# Substitutions in a minibinder against an RNA pseudouridylate synthase

The target is an RNA pseudouridylate synthase from Monoglobus.

Target sequence: MKTFKVSGTDSGIKLVRFLEKTLPRSGRSFIYKSLRKRRIKVNGKRVKDGGLCLNAGDVLELYISDEFFGDEDKTAAWEEAAGSVDIVYSDENIAVLNKPAGLPSQDMPGRAGYSLESEFRRYMQRIDGIDLNSAYVPSLCHRIDRNTSGLVIAAKNITAHSIIAEKIKRREIRKFYILKAEGELRMNDELISGYIVKAAQNRFRFVTKSIKNGKAAALRLNTLMLRRGSTVLEAELLNGRTHQIRAVMSYLGHPIIGDVKYGAKAVGGSYQELTAYKLIFEFESDAGLLNYLNGKSITLDIK

Starting binder sequence: DAEARFEAILTDPRAREEFYRNARAARNLSRSAVRAIQAEIDRFLASGGVSERAREILRNAVITFLEIIEDDDADDEQ

The predicted pose of the binder on its target:
Amino acid sequence: MKTFKVSGTDSGIKLVRFLEKTLPRSGRSFIYKSLRKRRIKVNGKRVKDGGLCLNAGDVLELYISDEFFGDEDKTAAWEEAAGSVDIVYSDENIAVLNKPAGLPSQDMPGRAGYSLESEFRRYMQRIDGIDLNSAYVPSLCHRIDRNTSGLVIAAKNITAHSIIAEKIKRREIRKFYILKAEGELRMNDELISGYIVKAAQNRFRFVTKSIKNGKAAALRLNTLMLRRGSTVLEAELLNGRTHQIRAVMSYLGHPIIGDVKYGAKAVGGSYQELTAYKLIFEFESDAGLLNYLNGKSITLDIK
Amino acid sequence: DAEARFEAILTDPRAREEFYRNARAARNLSRSAVRAIQAEIDRFLASGGVSERAREILRNAVITFLEIIEDDDADDEQ
């Protein structure tokens, strides 16, 4: 048995139409059979008249096998979360998406349908009618942390995916972040190099000297704006390690605002103030059908 | 070993050019990264190379870059 509340946008809908919408894996004959067999309650009363008009706030109880429903958890969450994915750039081969903080880039084990990639695939299916059973399904070419916001590149075909993945690996796509750090920090296009080493489960530390199990890392930091008690910086990744920017900022004594795991003050309801805000395609070798992207810059408008 | 390579990069123009060539060829470094380390070396040499603090900072950067050149990891998670 599943319960549904009629939304304001569905006010005035006939019961049979609401049931068709709610039971997408059924046929009309099954719906009328369910009504005839009194398996439908509206506001606690069993109803068999499919012509009944529903009002906003009406409560339906459907005594129907789960197999006739869609994936309501996945569908409901997706519809409420986005309505649409935020696409900053799109062409025949790629899209560049603006991921909100708190949304994982790709599905996590046990949480299918809750990711930027899943939202993009649903969008592509809805708009372009792509077949999610094909050999290639539109996919992200890279990831950013769940609590980080900003630009992520997606490919619409396997050839574009292959090319972008190789260009990312060869550092032929430059990645820039904007962040807000605690305290006042003046960096004049400074090269920061050292090592990222695991400190605990899902937490990393930056050190300047080689250490066992340390992974070499480099980035460039530049102060964009000094404010009372905070600093806005640009960071360019010169290579990339897990939590590299977060660990470096903590090492410098200026953790990213909202990044409590790395030493920021606890303030309610915030994600870390870290945004992947700019991508520059700077190809050093042939990019095939993506050569037209060379020299292109995609920048989020950050206040 | 790494110390000897750093000293050669500072004192031998052929070793320095080989370092830049290897950095440009590395899969793990952007051209921006190569320009960054090259600018730091040039700045240090132009200063006369007398600051021990500046030398230590540069040494750590160069050794880090040598390790990135040899590392085949392509992890971009932030």
């Amino acid at each position: 048995m599943k319960t549904f509340k009629v939304s304001g946008t569905d006010s005035g809908i006939k019961l049979v139409r609401f049931l068709e919408k709610t039971l997408p894996r059924s046929g009309r004959s099954f719906i009328y059979k369910s009504l005839r067999k009194r398996r439908i309650k509206v506001n606690g009363k069993r109803v068999k008249d499919g012509g009944l008009c529903l009002n906003a706030g009406d409560v339906l109880e459907l005594y129907i096998s789960d197999e006739f429903f869609g994936d309501e958890d996945k569908t409901a969450a997706w519809e409420e979360a986005a309505g649409s994915v935020d696409i900053v750039y799109s062409d025949e081969n790629i899209a560049v998406l603006n991921k909100p903080a708190g949304l994982p880039s790709q599905d996590m084990p046990g949480r299918a349908g809750y990711s930027l990639e899943s939202e993009f695939r649903r969008y592509m299916q809805r708009i372009d009618g792509i077949d999610l059973n094909s050999a290639y399904v539109p996919s992200l070419c890279h990831r950013i942390d769940r609590n980080t916001s900003g630009l992520v590149i997606a490919a619409k075909n396997i050839t574009a995916h292959s090319i972008i993945a190789e260009k990312i690996k060869r550092r032929e796509i430059r990645k820039f972040y904007i962040l807000k750090a605690e305290g006042e920090l003046r960096m004049n296009d400074e090269l920061i190099s050292g090592y990222i080493v695991k400190a605990a489960q899902n937490r990393f530390r930056f050190v300047t000297k080689s250490i066992k199990n340390g992974k070499a890392a480099a980035l460039r930091l530049n102060t964009l704006m000094l404010r009372r008690g905070s600093t806005v910086l640009e960071a360019e990744l010169l290579n990339g390690r897990t939590h590299q920017i977060r660990a470096v900022m903590s090492y410098l004594g200026h953790p990213i605002i909202g990044d409590v795991k790395y030493g920021a003050k606890a303030v309610g309801g915030s994600y870390q103030e870290l945004t992947a805000y700019k991508l520059i395609f700077e190809f050093e070798s042939d990019a095939g059908l993506l050569n037209y992207l060379n020299g292109k810059s995609i920048t989020l408008d950050i206040k | 070993d790494a110390e000897a390579r750093f000293e050669a990069i500072l004192t031998d123009p052929r070793a320095r050019e080989e370092f830049y060539r290897n950095a440009r060829a590395a899969r793990n470094l952007s051209r921006s990264a190569v320009r960054a380390i090259q600018a730091e070396i040039d700045r240090f040499l132009a200063s006369g190379g007398v600051s021990e603090r500046a030398r230590e900072i540069l040494r750590n950067a160069v050794i880090t870059f040598l390790e990135i050149i040899e590392d085949d990891d392509a992890d971009d998670e932030q």

All structures and binding outcomes described here are computed predictions, not measurements.

1. Glycine in place of the binder's Ala33 appears to improve predicted binding to the target. Ala33, in helix 3, rests against the target's Leu238, which glycine only grazes. The binder also gives up a salt bridge from Arg27 to target Glu166 and a hydrogen bond from Ser32 to target Arg174. Removing a methyl group may let the helix settle differently, but these losses do not explain the gain. The variant becomes the incumbent, the best design so far and the basis for further substitution.

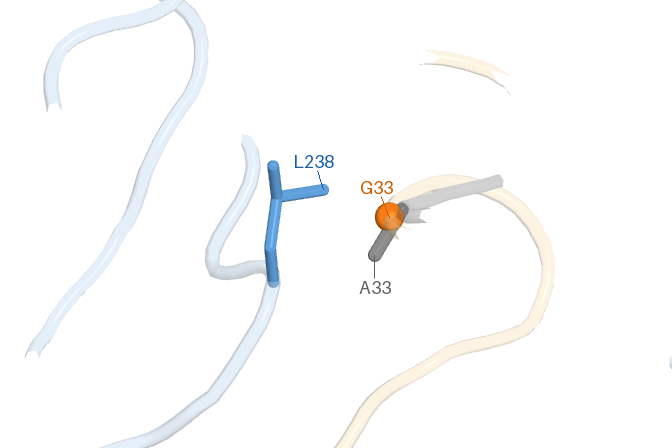
Glycine in place of Ala33 beside target Leu238, with the old side chain in gray, the new residue in orange and the target in blue. In every panel, a dashed line is a polar contact in that particular model; the discussion ignores those that don't recur across predictions.

2. Methionine in place of Arg31 and asparagine in place of Asp73 in the binder are expected to lower affinity for the target sharply. Arg31, in helix 3, lies against target Glu284 and forms a salt bridge with it, while the loop residue Asp73 makes a backbone hydrogen bond to target Arg241. The variant cannot be placed reliably on the target, so its contacts are unknown. Methionine's inability to pair with an acid is one plausible cause. The incumbent stands.

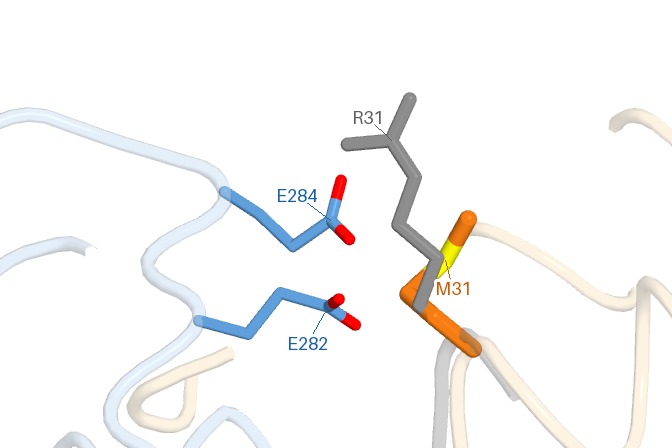
Methionine in place of Arg31, laid onto the earlier design's pose, with target Glu282 and Glu284.

3. Histidine in place of the binder's Phe65, tyrosine in place of Glu67 and arginine in place of Glu77 appear highly detrimental to modelled binding. In the incumbent's helix 4, Phe65 covers target Leu191 and Ala218, and Glu67 hydrogen-bonds to target Tyr195. Glu77, in the binder's C-terminal tail, pairs with target Arg143. No dependable complex emerges for the variant, which is discarded. A more polar ring on a hydrophobic patch, a lost carboxylate and a positive charge facing arginine could each contribute.

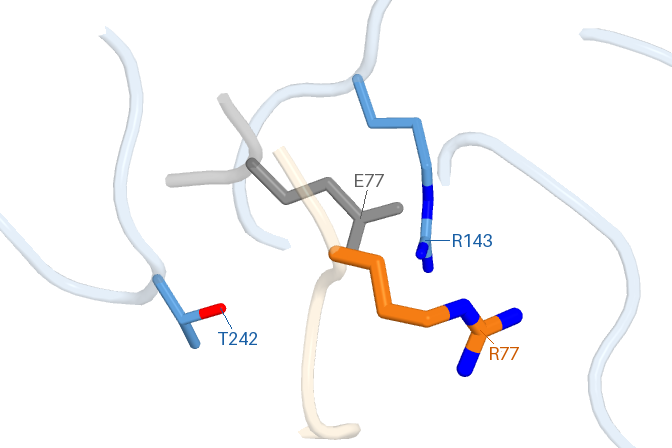
Arginine in place of Glu77, with target Arg143 and Thr242.

4. Threonine in place of the binder's Ile68, serine in place of Asp76 and asparagine in place of Glu77 appear to impair predicted binding severely. Ile68, in helix 4, nestles against target Ala216, Ala217 and Asn239. In the tail, Asp76 forms salt bridges with target Arg171 and Lys175, and Glu77 with target Arg143. The new residues offer less hydrophobic surface and no charge to match these basic groups, which may be why the variant's position on the target is uncertain. None is kept.

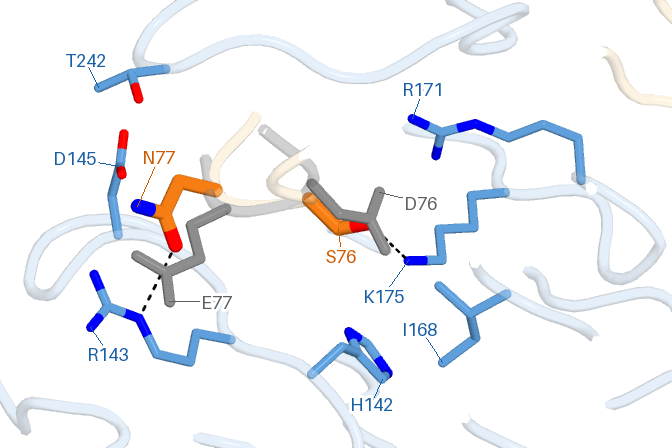
Serine in place of Asp76 and asparagine in place of Glu77, with target residues including Arg143, Arg171 and Lys175.

5. Proline in place of Arg27 and lysine in place of Ala61 in the binder are expected to raise affinity for the target. Arg27, in a loop, holds a positive charge near the target's similarly charged Lys169 and Arg170, whereas neutral proline merely brushes that patch. In helix 4, Ala61 scarcely reaches target Ser193, but the longer lysine lies along target Leu191 and hydrogen-bonds to its backbone. Elsewhere in the binder, Ala36 now meets target Leu191, Thr64 hydrogen-bonds to target Tyr195, and Asp73 forms a salt bridge with target Lys215. Relief of repulsion and added reach are both reasonable explanations, though their shares cannot be separated. This variant becomes the incumbent.

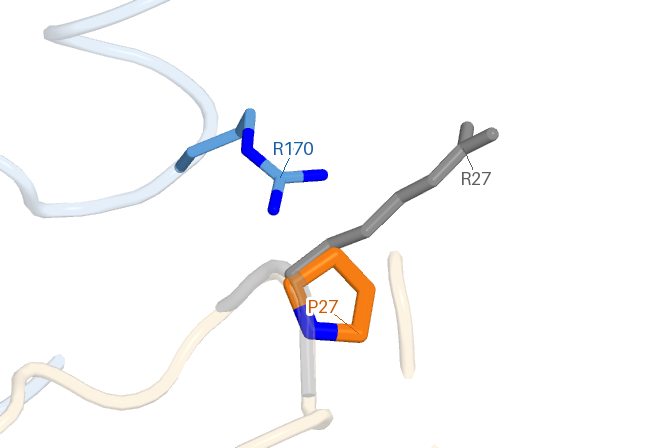
Proline in place of Arg27, with target Arg170.

6. Arginine in place of the binder's Pro27 and asparagine in place of Gln78 appear detrimental to computed binding. The terminal Gln78 fits against target Tyr177, Leu237, Gln244 and Ile245. Its side chain hydrogen-bonds to the target backbone at Arg241, Gln244 and Ile245, and its own backbone bonds to target Asp145 and Thr148. Asparagine, one methylene shorter, makes only glancing contacts, suggesting that length matters here. Arg27 again brings like charge near target Lys169, and binder Asp76 no longer rests on target Arg171. Either substitution could be responsible, and the incumbent is retained.

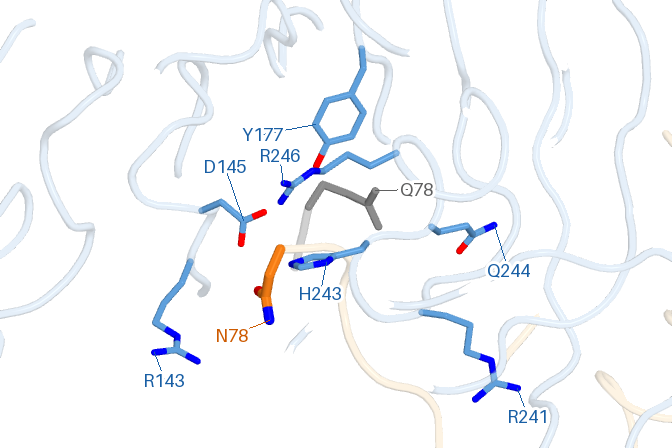
Asparagine in place of Gln78, with target residues including Asp145, Tyr177, Arg241 and Gln244.

7. Tryptophan in place of the binder's Phe65, phenylalanine in place of Asp71 and methionine in place of Gln78 appear to impair predicted binding greatly. With no trustworthy structure for the variant, any reason must be inferred from the incumbent, which stays. Tryptophan may be too bulky for the site on target Leu191 and Ala218. Phenylalanine cannot reproduce the salt bridge from the loop residue Asp71 to target Arg241, and methionine lacks the amide through which Gln78 bonds to the target backbone.

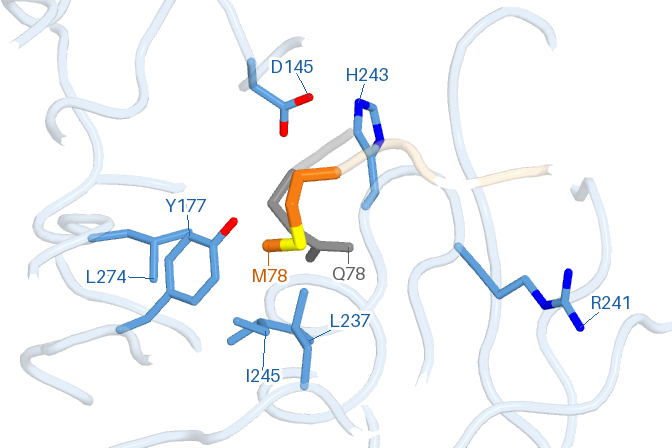
Methionine in place of Gln78, with target residues including Tyr177, Leu237, Arg241 and Ile245.

8. Methionine in place of Phe65 and arginine in place of Glu67 in the binder are expected to lower affinity substantially. Methionine remains hydrophobic, but exchanges the flat ring lying on target Leu191 and Ala218 for a flexible chain. Glu67 hydrogen-bonds to target Tyr195 and Ser210 in the incumbent, and arginine replaces this acceptor with a longer donor of opposite charge. Either change might unseat helix 4. The prediction settles on no clear arrangement, and the variant is dropped.

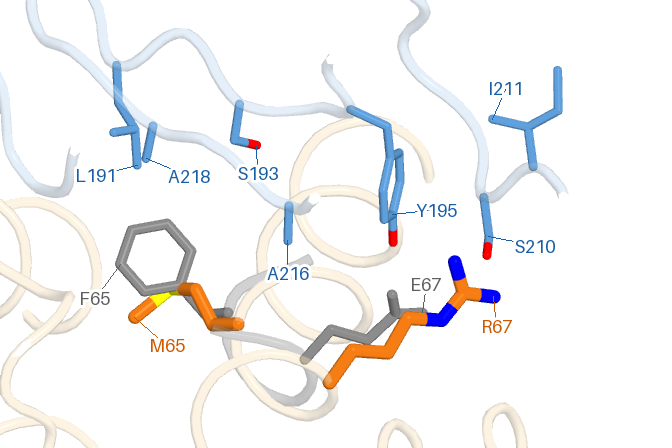
Arginine in place of Glu67 and methionine in place of Phe65, laid onto the earlier pose, with target residues including Leu191, Tyr195, Ser210 and Ala218.

9. Glutamine in place of the binder's Ala36, glutamate in place of Asn60 and lysine in place of Glu77 appear strongly detrimental to modelled binding. Ala36, in helix 3, sits against target Leu191, where glutamine may not fit. Asn60, in helix 4, only skims target Thr208 and Lys209. Glu77 pairs with target Arg143, lies against target Ile144 and Asp145, and shares a backbone hydrogen bond with target His243. Lysine would remove the like charge beside Asp145 but introduce one beside Arg143. The variant's own contacts are unresolved, and the incumbent remains.

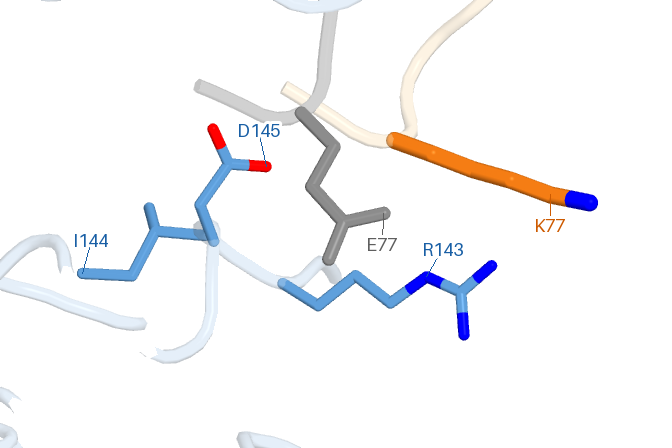
Lysine in place of Glu77, with target Arg143, Ile144 and Asp145.

10. Threonine in place of the binder's Asn28, valine in place of Ile63 and isoleucine in place of Glu67 appear to impair computed binding severely. The loop residue Asn28 hydrogen-bonds to target Arg171, while Ile63, in helix 4, has only marginal contact with target Tyr195. Isoleucine at position 67 cannot accept hydrogen bonds from target Tyr195 and Ser210, a likely cost, although the complex is too uncertain to confirm it. The substitutions are not carried forward.

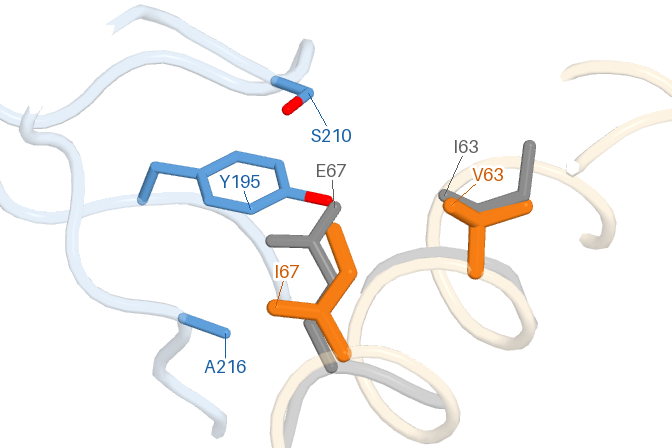
Isoleucine in place of Glu67 and valine in place of Ile63, laid onto the earlier pose, with target Tyr195, Ser210 and Ala216.

11. Glutamine in place of Glu40, tyrosine in place of Phe65 and alanine in place of Asp73 in the binder are expected to lower affinity steeply. Glu40, in helix 3, and Phe65 both lean on target Leu191. Asp73 has a salt bridge to target Lys215 and a backbone hydrogen bond to target Arg241. Tyrosine may push a hydroxyl into a nonpolar contact, and alanine cannot form the salt bridge. No well-defined binding mode is found, and the incumbent is unchanged.

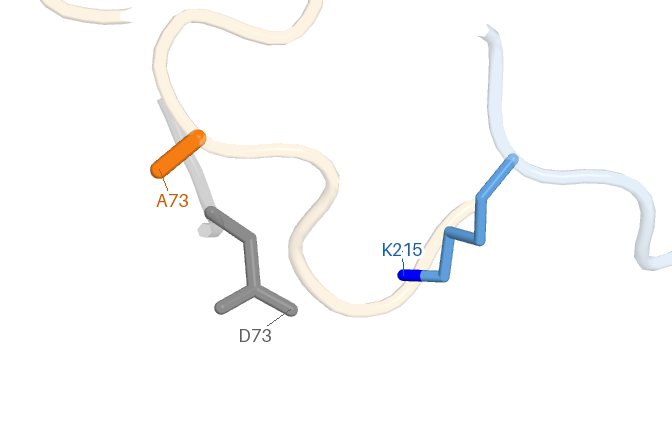
Alanine in place of Asp73, laid onto the earlier pose, with target Lys215.

12. Threonine in place of the binder's Asn28, tryptophan in place of Ile37 and isoleucine in place of Glu67 appear highly detrimental to predicted binding. Ile37, in helix 3, makes only light contact with target Leu191, and tryptophan could crowd its surroundings. The other substitutions recur from variant 10, again putting hydrogen bonds to target Arg171, Tyr195 and Ser210 at risk. Neither variant docks convincingly, which casts suspicion on the shared pair without singling out either member. The incumbent holds.

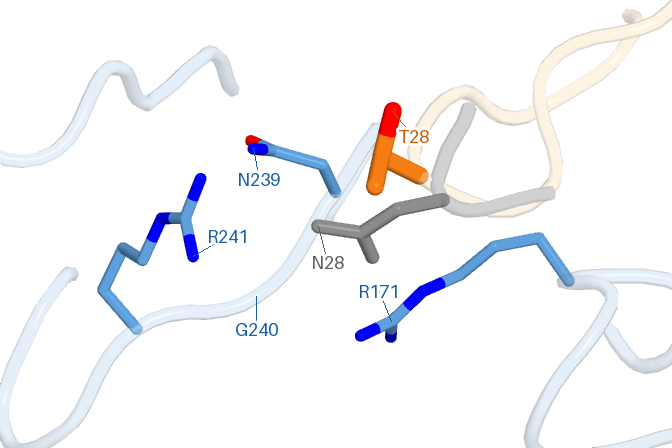
Threonine in place of Asn28, laid onto the earlier pose, with target Arg171, Asn239, Gly240 and Arg241.

13. Glutamine in place of the binder's Phe65 and glutamate in place of both Asp73 and Asp75 appear to impair modelled binding greatly. Asp73 pairs with target Lys215, while Asp75 hydrogen-bonds to target Thr242 and runs backbone to backbone with target Gly240, Arg241 and Thr242. Glutamate preserves their charge, but its extra length may disturb this close fit. Polar glutamine is also a doubtful partner for target Leu191 and Ala218. The variant yields no reliable geometry and is set aside.

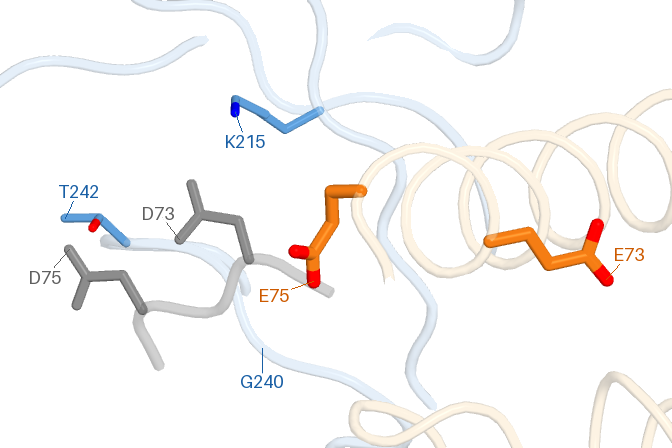
Glutamate in place of Asp75 and Asp73, laid onto the earlier pose, with target Lys215, Gly240 and Thr242.

14. Threonine in place of Val50, aspartate in place of Glu67 and asparagine in place of Ala74 in the binder are expected to raise affinity greatly. Position 50, in a loop, has no persistent target contact before or after. Asp67 keeps the hydrogen bond and packing with target Tyr195 but loses the bond to target Ser210. In the tail, Ala74 grazes target Arg171, Gly240 and Arg241, whereas asparagine grazes target Lys169. Binder Asn28 also loses its hydrogen bond to target Arg171, and Asp76 its contact with target Gly240. The shorter acid may engage Tyr195 with less flexibility to surrender, but the contacts do not account for so large a gain, and no substitution can be credited alone. All three pass into the new incumbent.

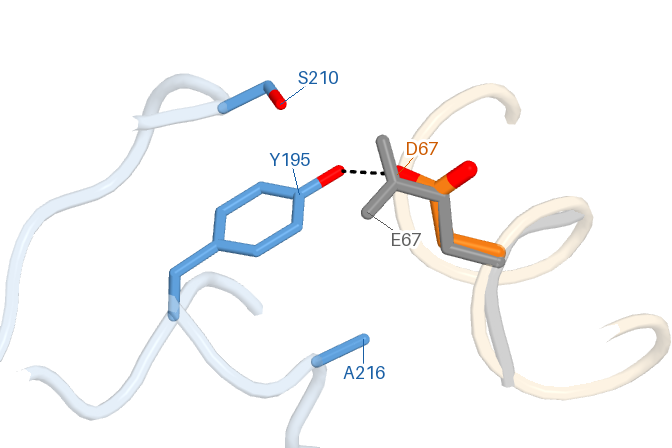
Aspartate in place of Glu67, with target Tyr195, Ser210 and Ala216.

15. Glutamine in place of the binder's Ser32, lysine in place of Ile68 and valine in place of Asp73 appear severely detrimental to predicted binding. Ser32, in helix 3, hydrogen-bonds to target Arg174 and Glu236, in a space that may be too tight for glutamine. Lysine would bring a charge to where Ile68 meets target Ala216, Ala217 and Asn239, and valine forfeits the salt bridge that Asp73 now makes with target Arg241. The variant has no credible placement on the target and is not kept.

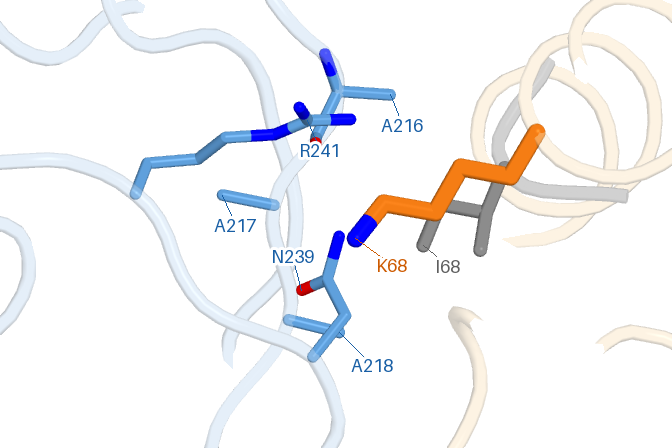
Lysine in place of Ile68, laid onto the earlier pose, with target residues including Ala216, Ala217 and Asn239.

The best design overall is variant 14, which is predicted to bind far better than the starting design, through a confidently modelled interface. It carries Pro27, Gly33, Thr50, Lys61, Asp67 and Asn74.

Final binder sequence: DAEARFEAILTDPRAREEFYRNARAAPNLSRSGVRAIQAEIDRFLASGGTSERAREILRNKVITFLDIIEDDDNDDEQ

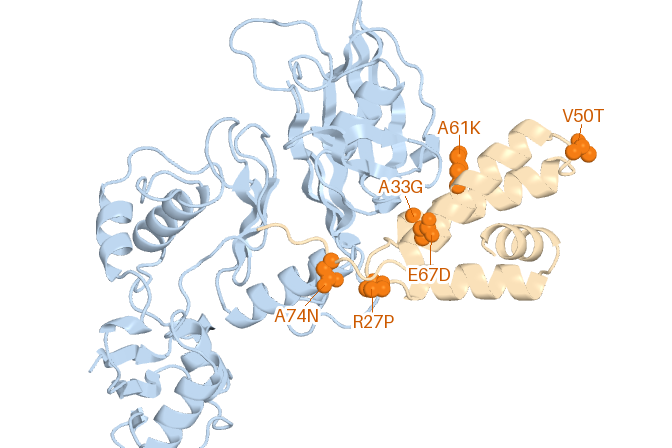
The whole final complex, with the target in pale blue, the binder in pale orange and the side chains that differ from the start as orange spheres.

The predictions favor a binder with a compact hydrophobic contact bordered by matched polar groups, though most positional preferences are inferred from substitutions made in combination. On helix 4, they favor phenylalanine at 65 against target Leu191 and Ala218, isoleucine at 68 against target Ala216, Ala217 and Asn239, and an acid at 67, aspartate in the best design, bonded to target Tyr195. Binder Thr64 lies along target Ser193 to Tyr195, and Lys61 supplies a long hydrogen-bond donor for the backbone of target Leu191. On helix 3, Arg31 and Arg35 pair with target Glu284 and Glu282, the small Ser32 bonds to target Arg174 and Glu236, Ala36 and Glu40 meet target Leu191, and glycine is preferred to alanine at 33.

In the binder's loops, Leu29 and Ser30 hold target Leu238, a neutral residue at 27 avoids like charge beside target Lys169 and Arg170, and aspartates at 71 and 73 pair with target Arg241. The tail beyond them engages the target in earlier incumbents but is not among the final design's main contacts, so its role is less certain. The predictions disfavor every variant that replaces Phe65, puts a polar or charged residue at 68, removes the acid at 67 or 77, or alters Asp73 or Gln78, even when the replacement is chemically similar.